Tuning a minibinder against a DUF4440 protein

The target is a DUF4440 domain-containing protein from Actinomycetes, and the starting design is an 85-residue minibinder.

Target sequence: MPINDAKSLHAAWAERFNAKDLDGMLELFEQDAVFVPQPGAPTTGGETRQALSGFLELGLPINLEVRHLYLAGDVALAVADWSIAGTAADGSQVDMAGTTADVLRRGNDGWKFAIDNPLGTA

Starting design: MSEYVARLLERVARRLSREFGPYEYEEEGNTLIYTFRVGRYPVKAGYNEASFLIYVELRGRRTKIAQLNIERRLRRALEEARALQ

In silico complex, binder last:
């Protein structure tokens, strides 16, 4: 289902993350989208899939809330707060949180991430 | 690609080694691991280059963290290990 409102993209993505729907998460990325799992470490394509698979394997939900969204035509800058915390499936503790600097873009198939940068202060 | 995080972890480890003593470095699969032996308990910091996950570990208790926290969390673990003797 296309995302027709830029404000809805993060909630749709979080729902898919929490359902462990990796393919569905990647459908919300542009084909050439950049995902930045750690500051200074941009990924594309198969690297993005591998990074996201690693986060899903933690077995913990994401809390994700858009703080600000700045819309300029077919492009938006989104500032969203997120956290993943608890005891992972392997017994380790997880204490990760950040505030994104995301670039969203409207195309023929709705709004998608062009850049997903979860630790946007880097 | 992930060299930035690997270099940051190495710089942090070198900085803390001046304060807490030497570390041992090893690679296990895709994970770069720095082990400090402060007193009787090892403290480990690891970075998996495939998953981009970072952790700090003391007495077998592993915590996965964001890169922005790595120096703070590793220092805290080293201080805790020193206090435990």
């Amino acid at each position: 289902m296309p995302i027709n409102d830029a404000k809805s993209l993060h909630a749709a993505w979080a729902e898919r993350f929490n359902a462990k729907d990796l393919d569905g998460m990647l459908e919300l990325f542009e084909q050439d989208a950049v995902f930045v799992p750690q500051p200074g470490a941009p990924t594309t394509g198969g690297e993005t899939r591998q990074a996201l698979s690693g986060f899903l394997e933690l077995g913990l939900p994401i809390n994700l809330e858009v703080r600000h969204l700045y819309l300029a035509g077919d492009v938006a800058l989104a500032v969203a707060d997120w956290s993943i915390a608890g005891t992972a499936a392997d017994g380790s503790q997880v204490d990760m949180a950040g505030t994104t600097a995301d670039v969203l873009r409207r195309g023929n198939d709705g709004w998608k991430f062009a850049i997903d940068n979860p630790l946007g202060t880097a | 690609m992930s060299e930035y995080v690997a270099r940051l972890l190495e710089r942090v480890a070198r900085r803390l080694s001046r304060e807490f003593g030497p570390y041992e470095y090893e690679e296990e699969g895709n994970t770069l691991i720095y082990t400090f032996r402060v007193g009787r308990y090892p403290v480990k910091a690891g970075y998996n280059e495939a998953s981009f996950l970072i952790y700090v570990e003391l007495r077998g208790r592993r915590t996965k963290i964001a890169q922005l926290n790595i120096e703070r969390r590793l220092r805290r673990a080293l201080e805790e290990a020193r206090a435990l003797q």

Nobody has measured binding here: every structure and outcome is computed.

The binder's fifth strand, Arg62 to Lys64, pairs backbone to backbone with the target's strand at Gln93 and Asp95. Nearby, binder residues Tyr4, Val5, Phe52 and Gln67 meet a target loop running from Pro37 to Thr43. The binder's Leu53 rests on Phe55 in a target helix, while its Lys64 and Arg73 form salt bridges with the target's Asp90 and Asp95, respectively.

Each candidate carries one or more changes to the binder and is compared with its parent, the best design up to that point.

1. Does Y4R damage binding to the target? Prediction: it does; binding suffers. Tyr4, in the binder's first helix, lies against the target's Pro39 and Gly40, but arginine keeps only Gly40. The binder's Phe52 gains a contact with the target's Gln38, while Gln67 loses its backbone hydrogen bond there. A flat ring probably suits proline better than a flexible, charged chain does.

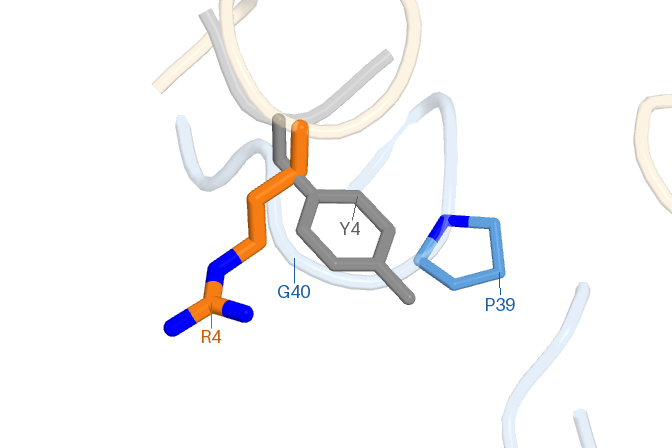
Y4R beside the target's Pro39 and Gly40, with the old side chain gray, the new one orange and target residues blue. Only one of the repeated predictions is pictured each time, with dashes for its possible hydrogen bonds; the text follows the consensus of the predictions, so the two can differ.

2. How would R61N+R62M change the interaction with the target? Prediction: it would weaken it greatly. In the parent, Arg61 only grazes the target's Gln93, while Arg62 bonds to that residue's backbone and leans on the target's Ser92. The candidate has no reliable docked position, so its contacts cannot be read, and neither change can be blamed alone.

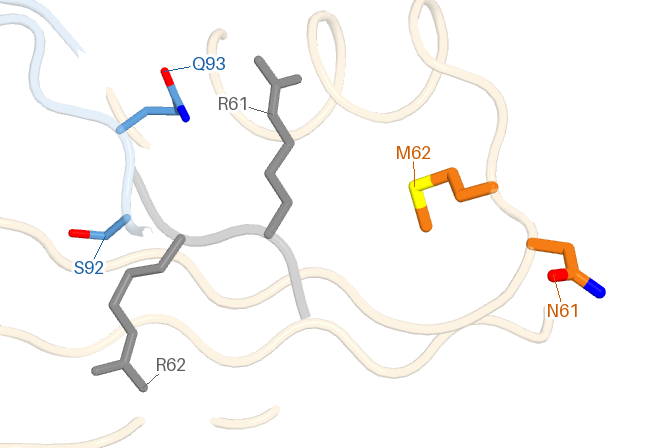
R61N+R62M, overlaid on the parent's pose, near the target's Ser92 and Gln93.

3. What happens to binding when the binder carries V5W? Prediction: it probably deteriorates. Val5, in the first helix, sits against the target's Gln38. With tryptophan, the binder's placement becomes uncertain. The large ring may not fit beside this loop, though there are no dependable contacts to confirm it.

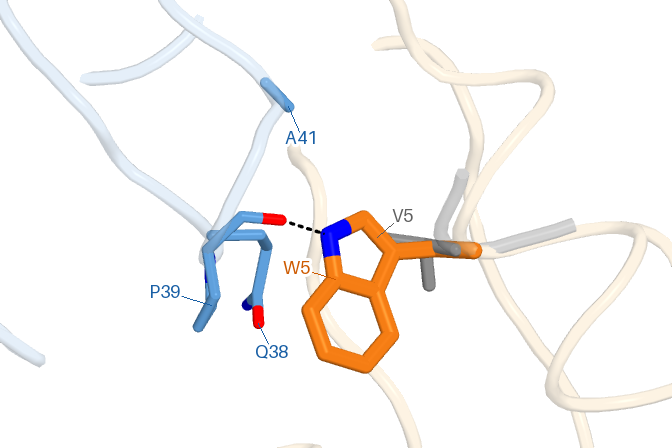
V5W near the target's Gln38, Pro39 and Ala41.

4. Is the R62L candidate a poorer binder than the parent? Prediction: yes, a far poorer one. Arg62 touches the target's Ser92 and pairs with Gln93, and replacing it alone leaves the docking unresolved. Leucine has the same backbone groups, so the side chain seems to matter. As with methionine earlier, a greasy residue may be ill suited to this polar stretch.

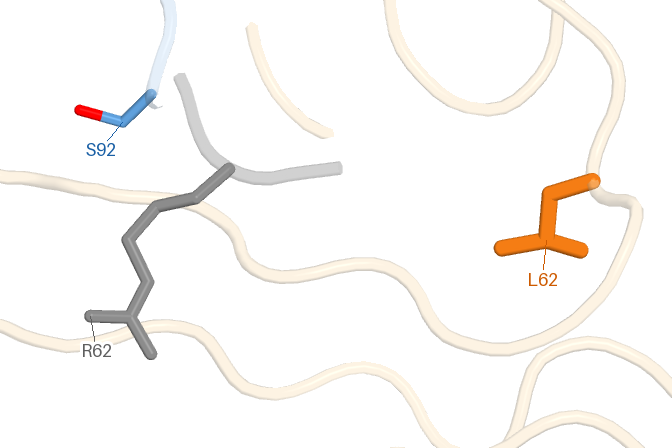
R62L, overlaid on the parent's pose, beside the target's Ser92.

5. For Y4K, which way does binding move, if at all? Prediction: downward; binding deteriorates. Like arginine, lysine reaches the target's Gly40 but gives up Pro39. A new contact between the binder's Gln67 and the target's Gln38 does not compensate. Both results suggest that covering the proline is valuable.

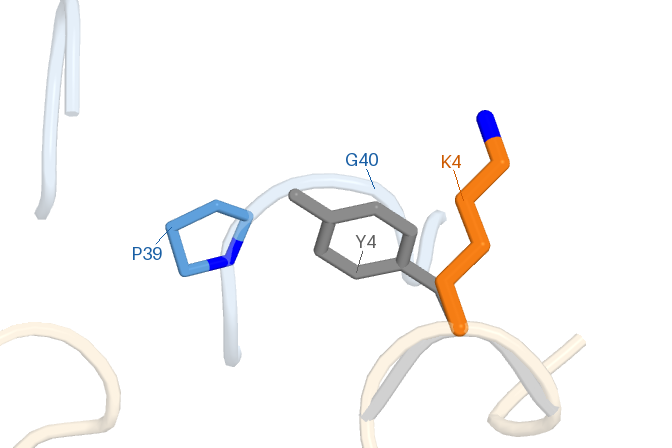
Y4K beside the target's Pro39 and Gly40.

6. Does A50R harm binding? Prediction: it doesn't; binding is stable. Ala50, in a binder loop, brushes the target's Gln50 and Ala51. Arginine settles against Gln50, but this added contact brings no clear benefit, so alanine stays.

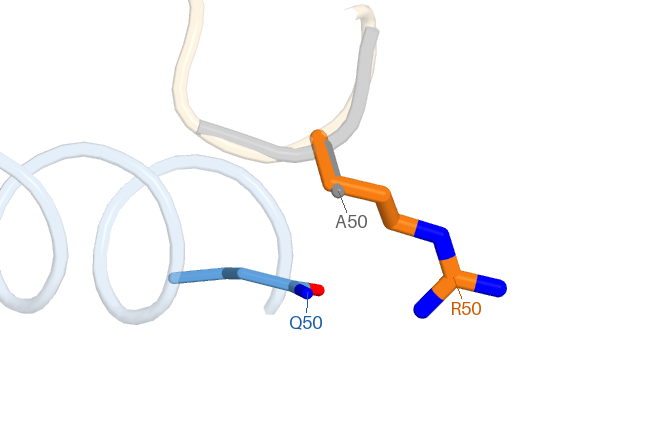
A50R next to the target's Gln50.

7. How would Q67S alter the interaction? Prediction: it would strengthen it. Gln67, in the binder's second helix, touches the target's Pro39 and makes a backbone hydrogen bond to Gln38. Serine leaves Pro39 and bonds to Gln38 through its side chain. The binder's Phe52 also picks up Gln38, while Tyr4 lets go of Gly40. A short polar group probably fits this loop more neatly. This candidate becomes the parent.

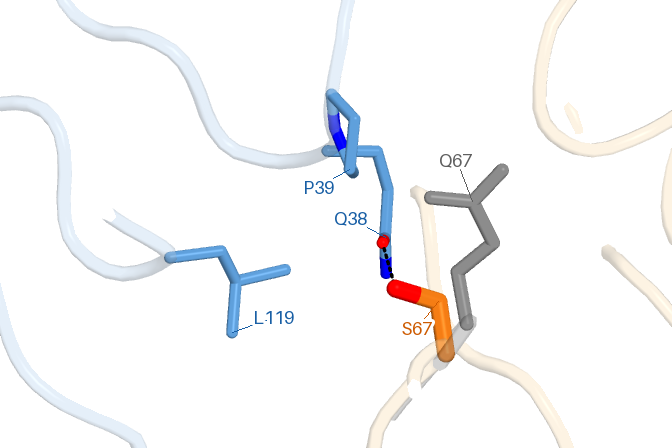
Q67S among the target's Gln38, Pro39 and Leu119.

8. What happens to binding with K64Y? Prediction: it probably improves. Lys64, on the pairing strand, forms a salt bridge with the target's Asp90 and a hydrogen bond with Ser92. Tyrosine gives up both, yet keeps the backbone pairing and lies against the target's Leu58, Ser92 and Val94. Covering this largely nonpolar patch with a ring appears to be worth more than the charge pair. The change is carried forward.

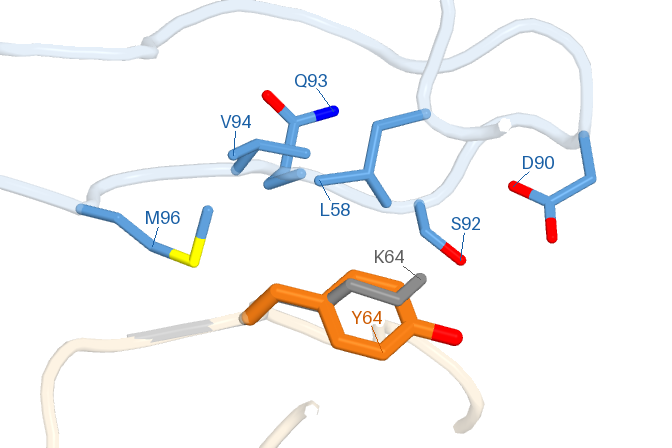
K64Y with the target's Leu58, Asp90, Ser92, Gln93, Val94 and Met96.

9. Is S51Y+L53Y a poorer binder than its parent? Prediction: yes, it is poorer. The binder's Ser51 hardly reaches the target helix, whereas Tyr51 rests on the target's Gln50. Leu53, which by now touches the target's Phe55 and Leu58, becomes a tyrosine with no lasting contact. The binder also gains a backbone hydrogen bond from Ala50 to Gln50 and a contact from Ile54 to Gln38. Losing leucine's hydrophobic fit is a plausible cause, but the changes are not tested separately.

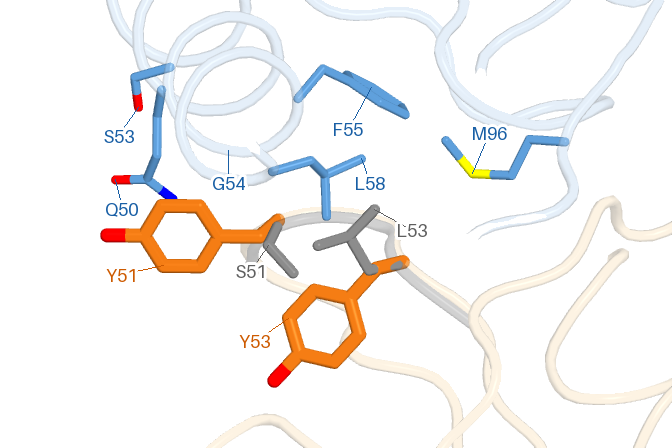
S51Y+L53Y near the target's Gln50, Gly54, Phe55 and Leu58.

10. In which direction, if any, does F52G+T63Q shift binding? Prediction: sharply downward. Phe52, on the binder's fourth strand, nestles among the target's Pro37, Gln38, Ala41, Thr43 and Ala51. Glycine retains only the backbone hydrogen bond to Gln38. Gln63, meanwhile, scarcely meets the target's Gln93, where Thr63 sat snugly. New contacts from the binder's Tyr47 to Gln38 and Leu53 to Met96 do not rescue it. The missing ring is the likelier culprit, though both changes may contribute.

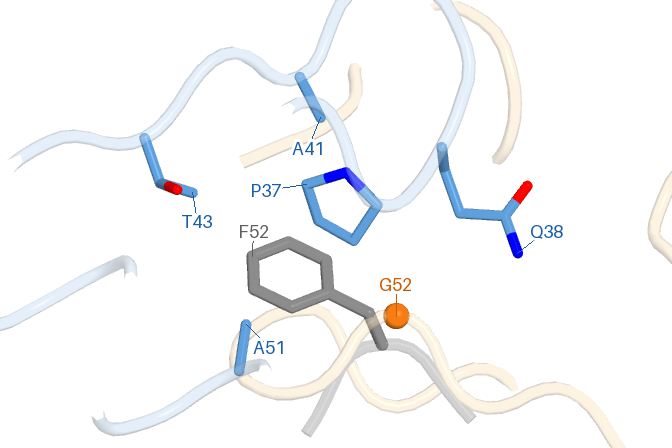
F52G with the target's Pro37, Gln38, Ala41, Thr43 and Ala51.

11. Does Y4F damage binding? Prediction: it doesn't; binding holds steady. Phenylalanine covers the target's Pro39 just as tyrosine does. Set beside the arginine and lysine results, this suggests that the ring matters and the hydroxyl is dispensable. The parent keeps Tyr4.

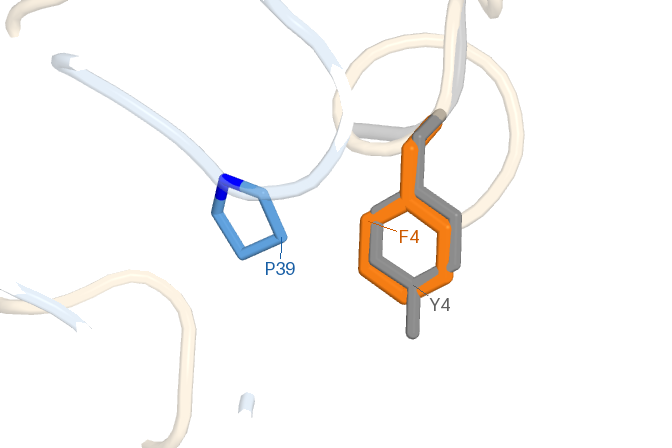
Y4F against the target's Pro39.

12. How would F36Y affect the interaction? Prediction: it likely wouldn't change it. Position 36 lies on the binder's second strand, and neither ring makes sustained contact with the target, so the added hydroxyl has little to offer. The change is not kept.

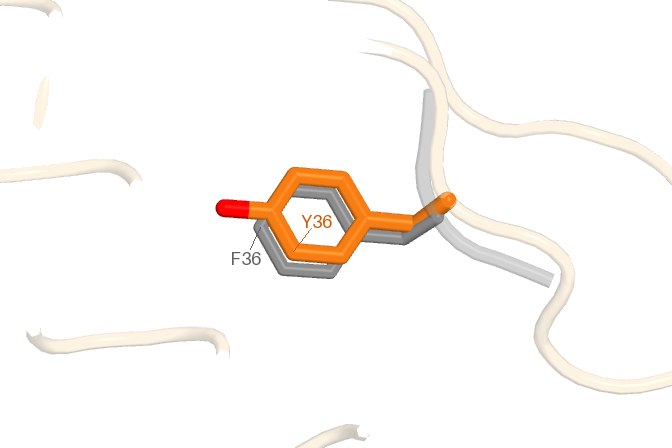
F36Y, with no target residue close enough to draw.

13. What happens to binding when the binder carries A66M+L68V? Prediction: it probably improves. Ala66, in the loop after the pairing strand, only skims the target's Asp95 to Ala97, but methionine reaches its Trp82, Met96 and Leu119. In the second helix, Leu68 has no consistent partner, whereas valine meets the target's Pro39 and Leu119. The binder's Tyr4, Ala50 and Leu53 gain contacts with the target's Gly40, Gln50 and Gly54, respectively, while Phe52 stops resting on Gln38. Better hydrophobic burial is the likely explanation, although the credit cannot be divided. Both changes enter the parent.

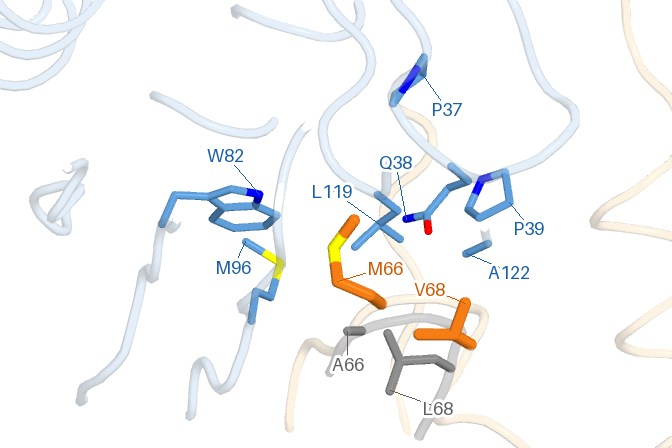
A66M+L68V near the target's Pro39, Trp82, Met96 and Leu119.

14. Is Y4N+R62H a poorer binder than the parent? Prediction: yes, it binds less well. Asparagine loses Tyr4's hold on the target's Pro39 and is left grazing Gly40, and the binder's Ser67 loses its close fit against Gln38. His62 preserves the backbone bond to the target's Gln93 and adds contact with Ser92. The lost ring at position 4 fits the earlier pattern, but a cost from histidine cannot be excluded.

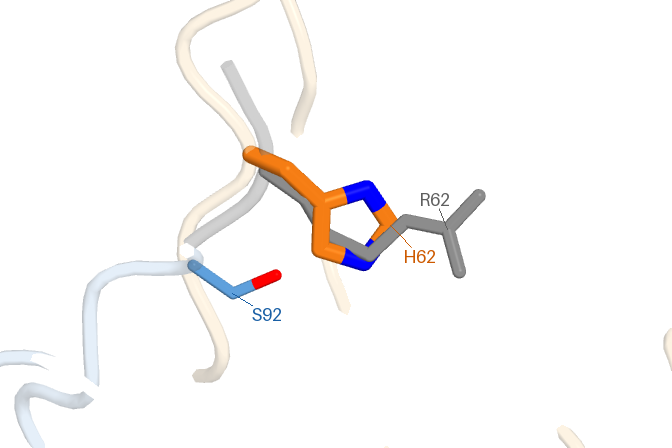
R62H beside the target's Ser92.

15. For M66W, which way does binding go, if it moves? Prediction: steeply downward. Tryptophan keeps methionine's partners on the target, Trp82, Met96 and Leu119, adds Gln38 and Phe55, and hydrogen bonds to the backbone of Ala97. The binder's Arg62 also regains Ser92. However, its Leu53, Ser67 and Val68 lose their packing against the target's Gly54, Gln38 and Leu119, respectively. The rigid ring may overfill the space and push its neighbors off the surface.

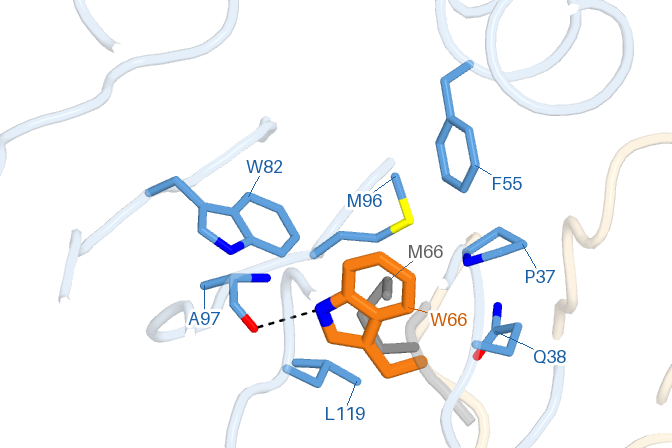
M66W among the target's Gln38, Phe55, Trp82, Met96, Ala97 and Leu119.

16. Does M1G+R73Y hurt binding? Prediction: it doesn't; binding stays level. The binder's Met1 only flirts with the target's Glu47, and glycine makes no regular contact. In the second helix, Tyr73 replaces arginine's salt bridge to the target's Asp95 with a hydrogen bond and packing, while the binder's Ala50 slips off Gln50. The trade may be roughly even, and neither change is kept.

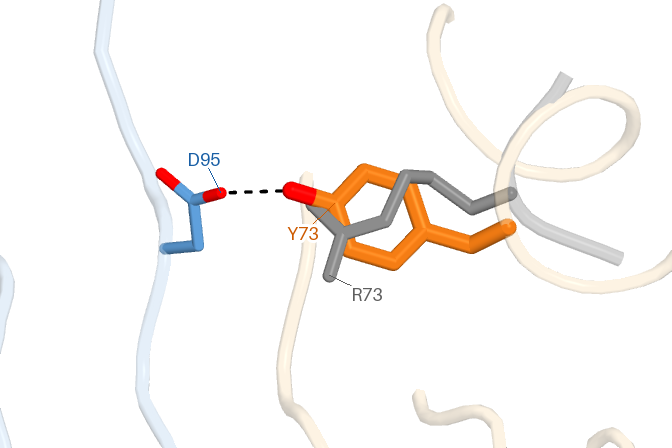
R73Y beside the target's Asp95.

The best design overall is candidate 13, which carries K64Y+A66M+Q67S+L68V. It is predicted to bind far better than the starting design, with a confidently modelled interface.

Final design: MSEYVARLLERVARRLSREFGPYEYEEEGNTLIYTFRVGRYPVKAGYNEASFLIYVELRGRRTYIMSVNIERRLRRALEEARALQ

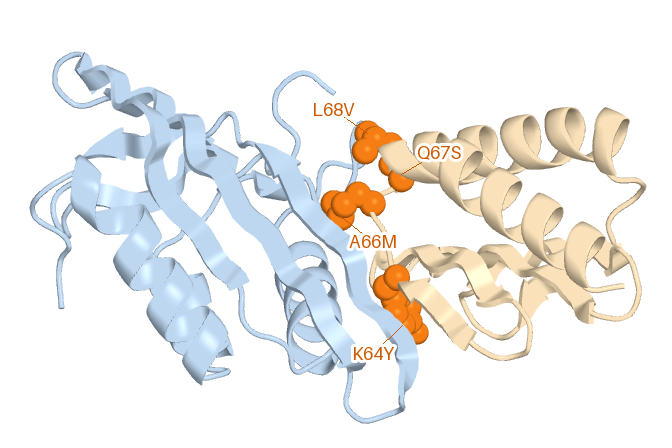
The final complex, with the target pale blue, the binder pale orange and the side chains that differ from the start as orange spheres.

So what does this target want? The predictions favor a binder strand paired with the target's Gln93 and Asp95, flanked by well-fitted nonpolar side chains. That means tyrosine at binder position 64 over the target's Leu58 and Val94, and, as a pair, Met66 and Val68 across its Trp82, Met96, Leu119 and Pro39. Along the target's loop, they favor an aromatic ring at binder position 4, compact valine at 5 and serine at 67 to bond with Gln38. The binder's Phe52 and Leu53 look worth keeping, though each is changed only alongside another residue. Arginine remains the safest choice at 62, while 73 appears to accept either arginine or tyrosine as a partner for the target's Asp95.

The predictions argue against arginine or lysine at binder position 4, leucine and probably methionine at 62, and tryptophan at 5 or 66. Extra contacts alone are not enough: the modelled gains seem to come from side chains that suit the space available.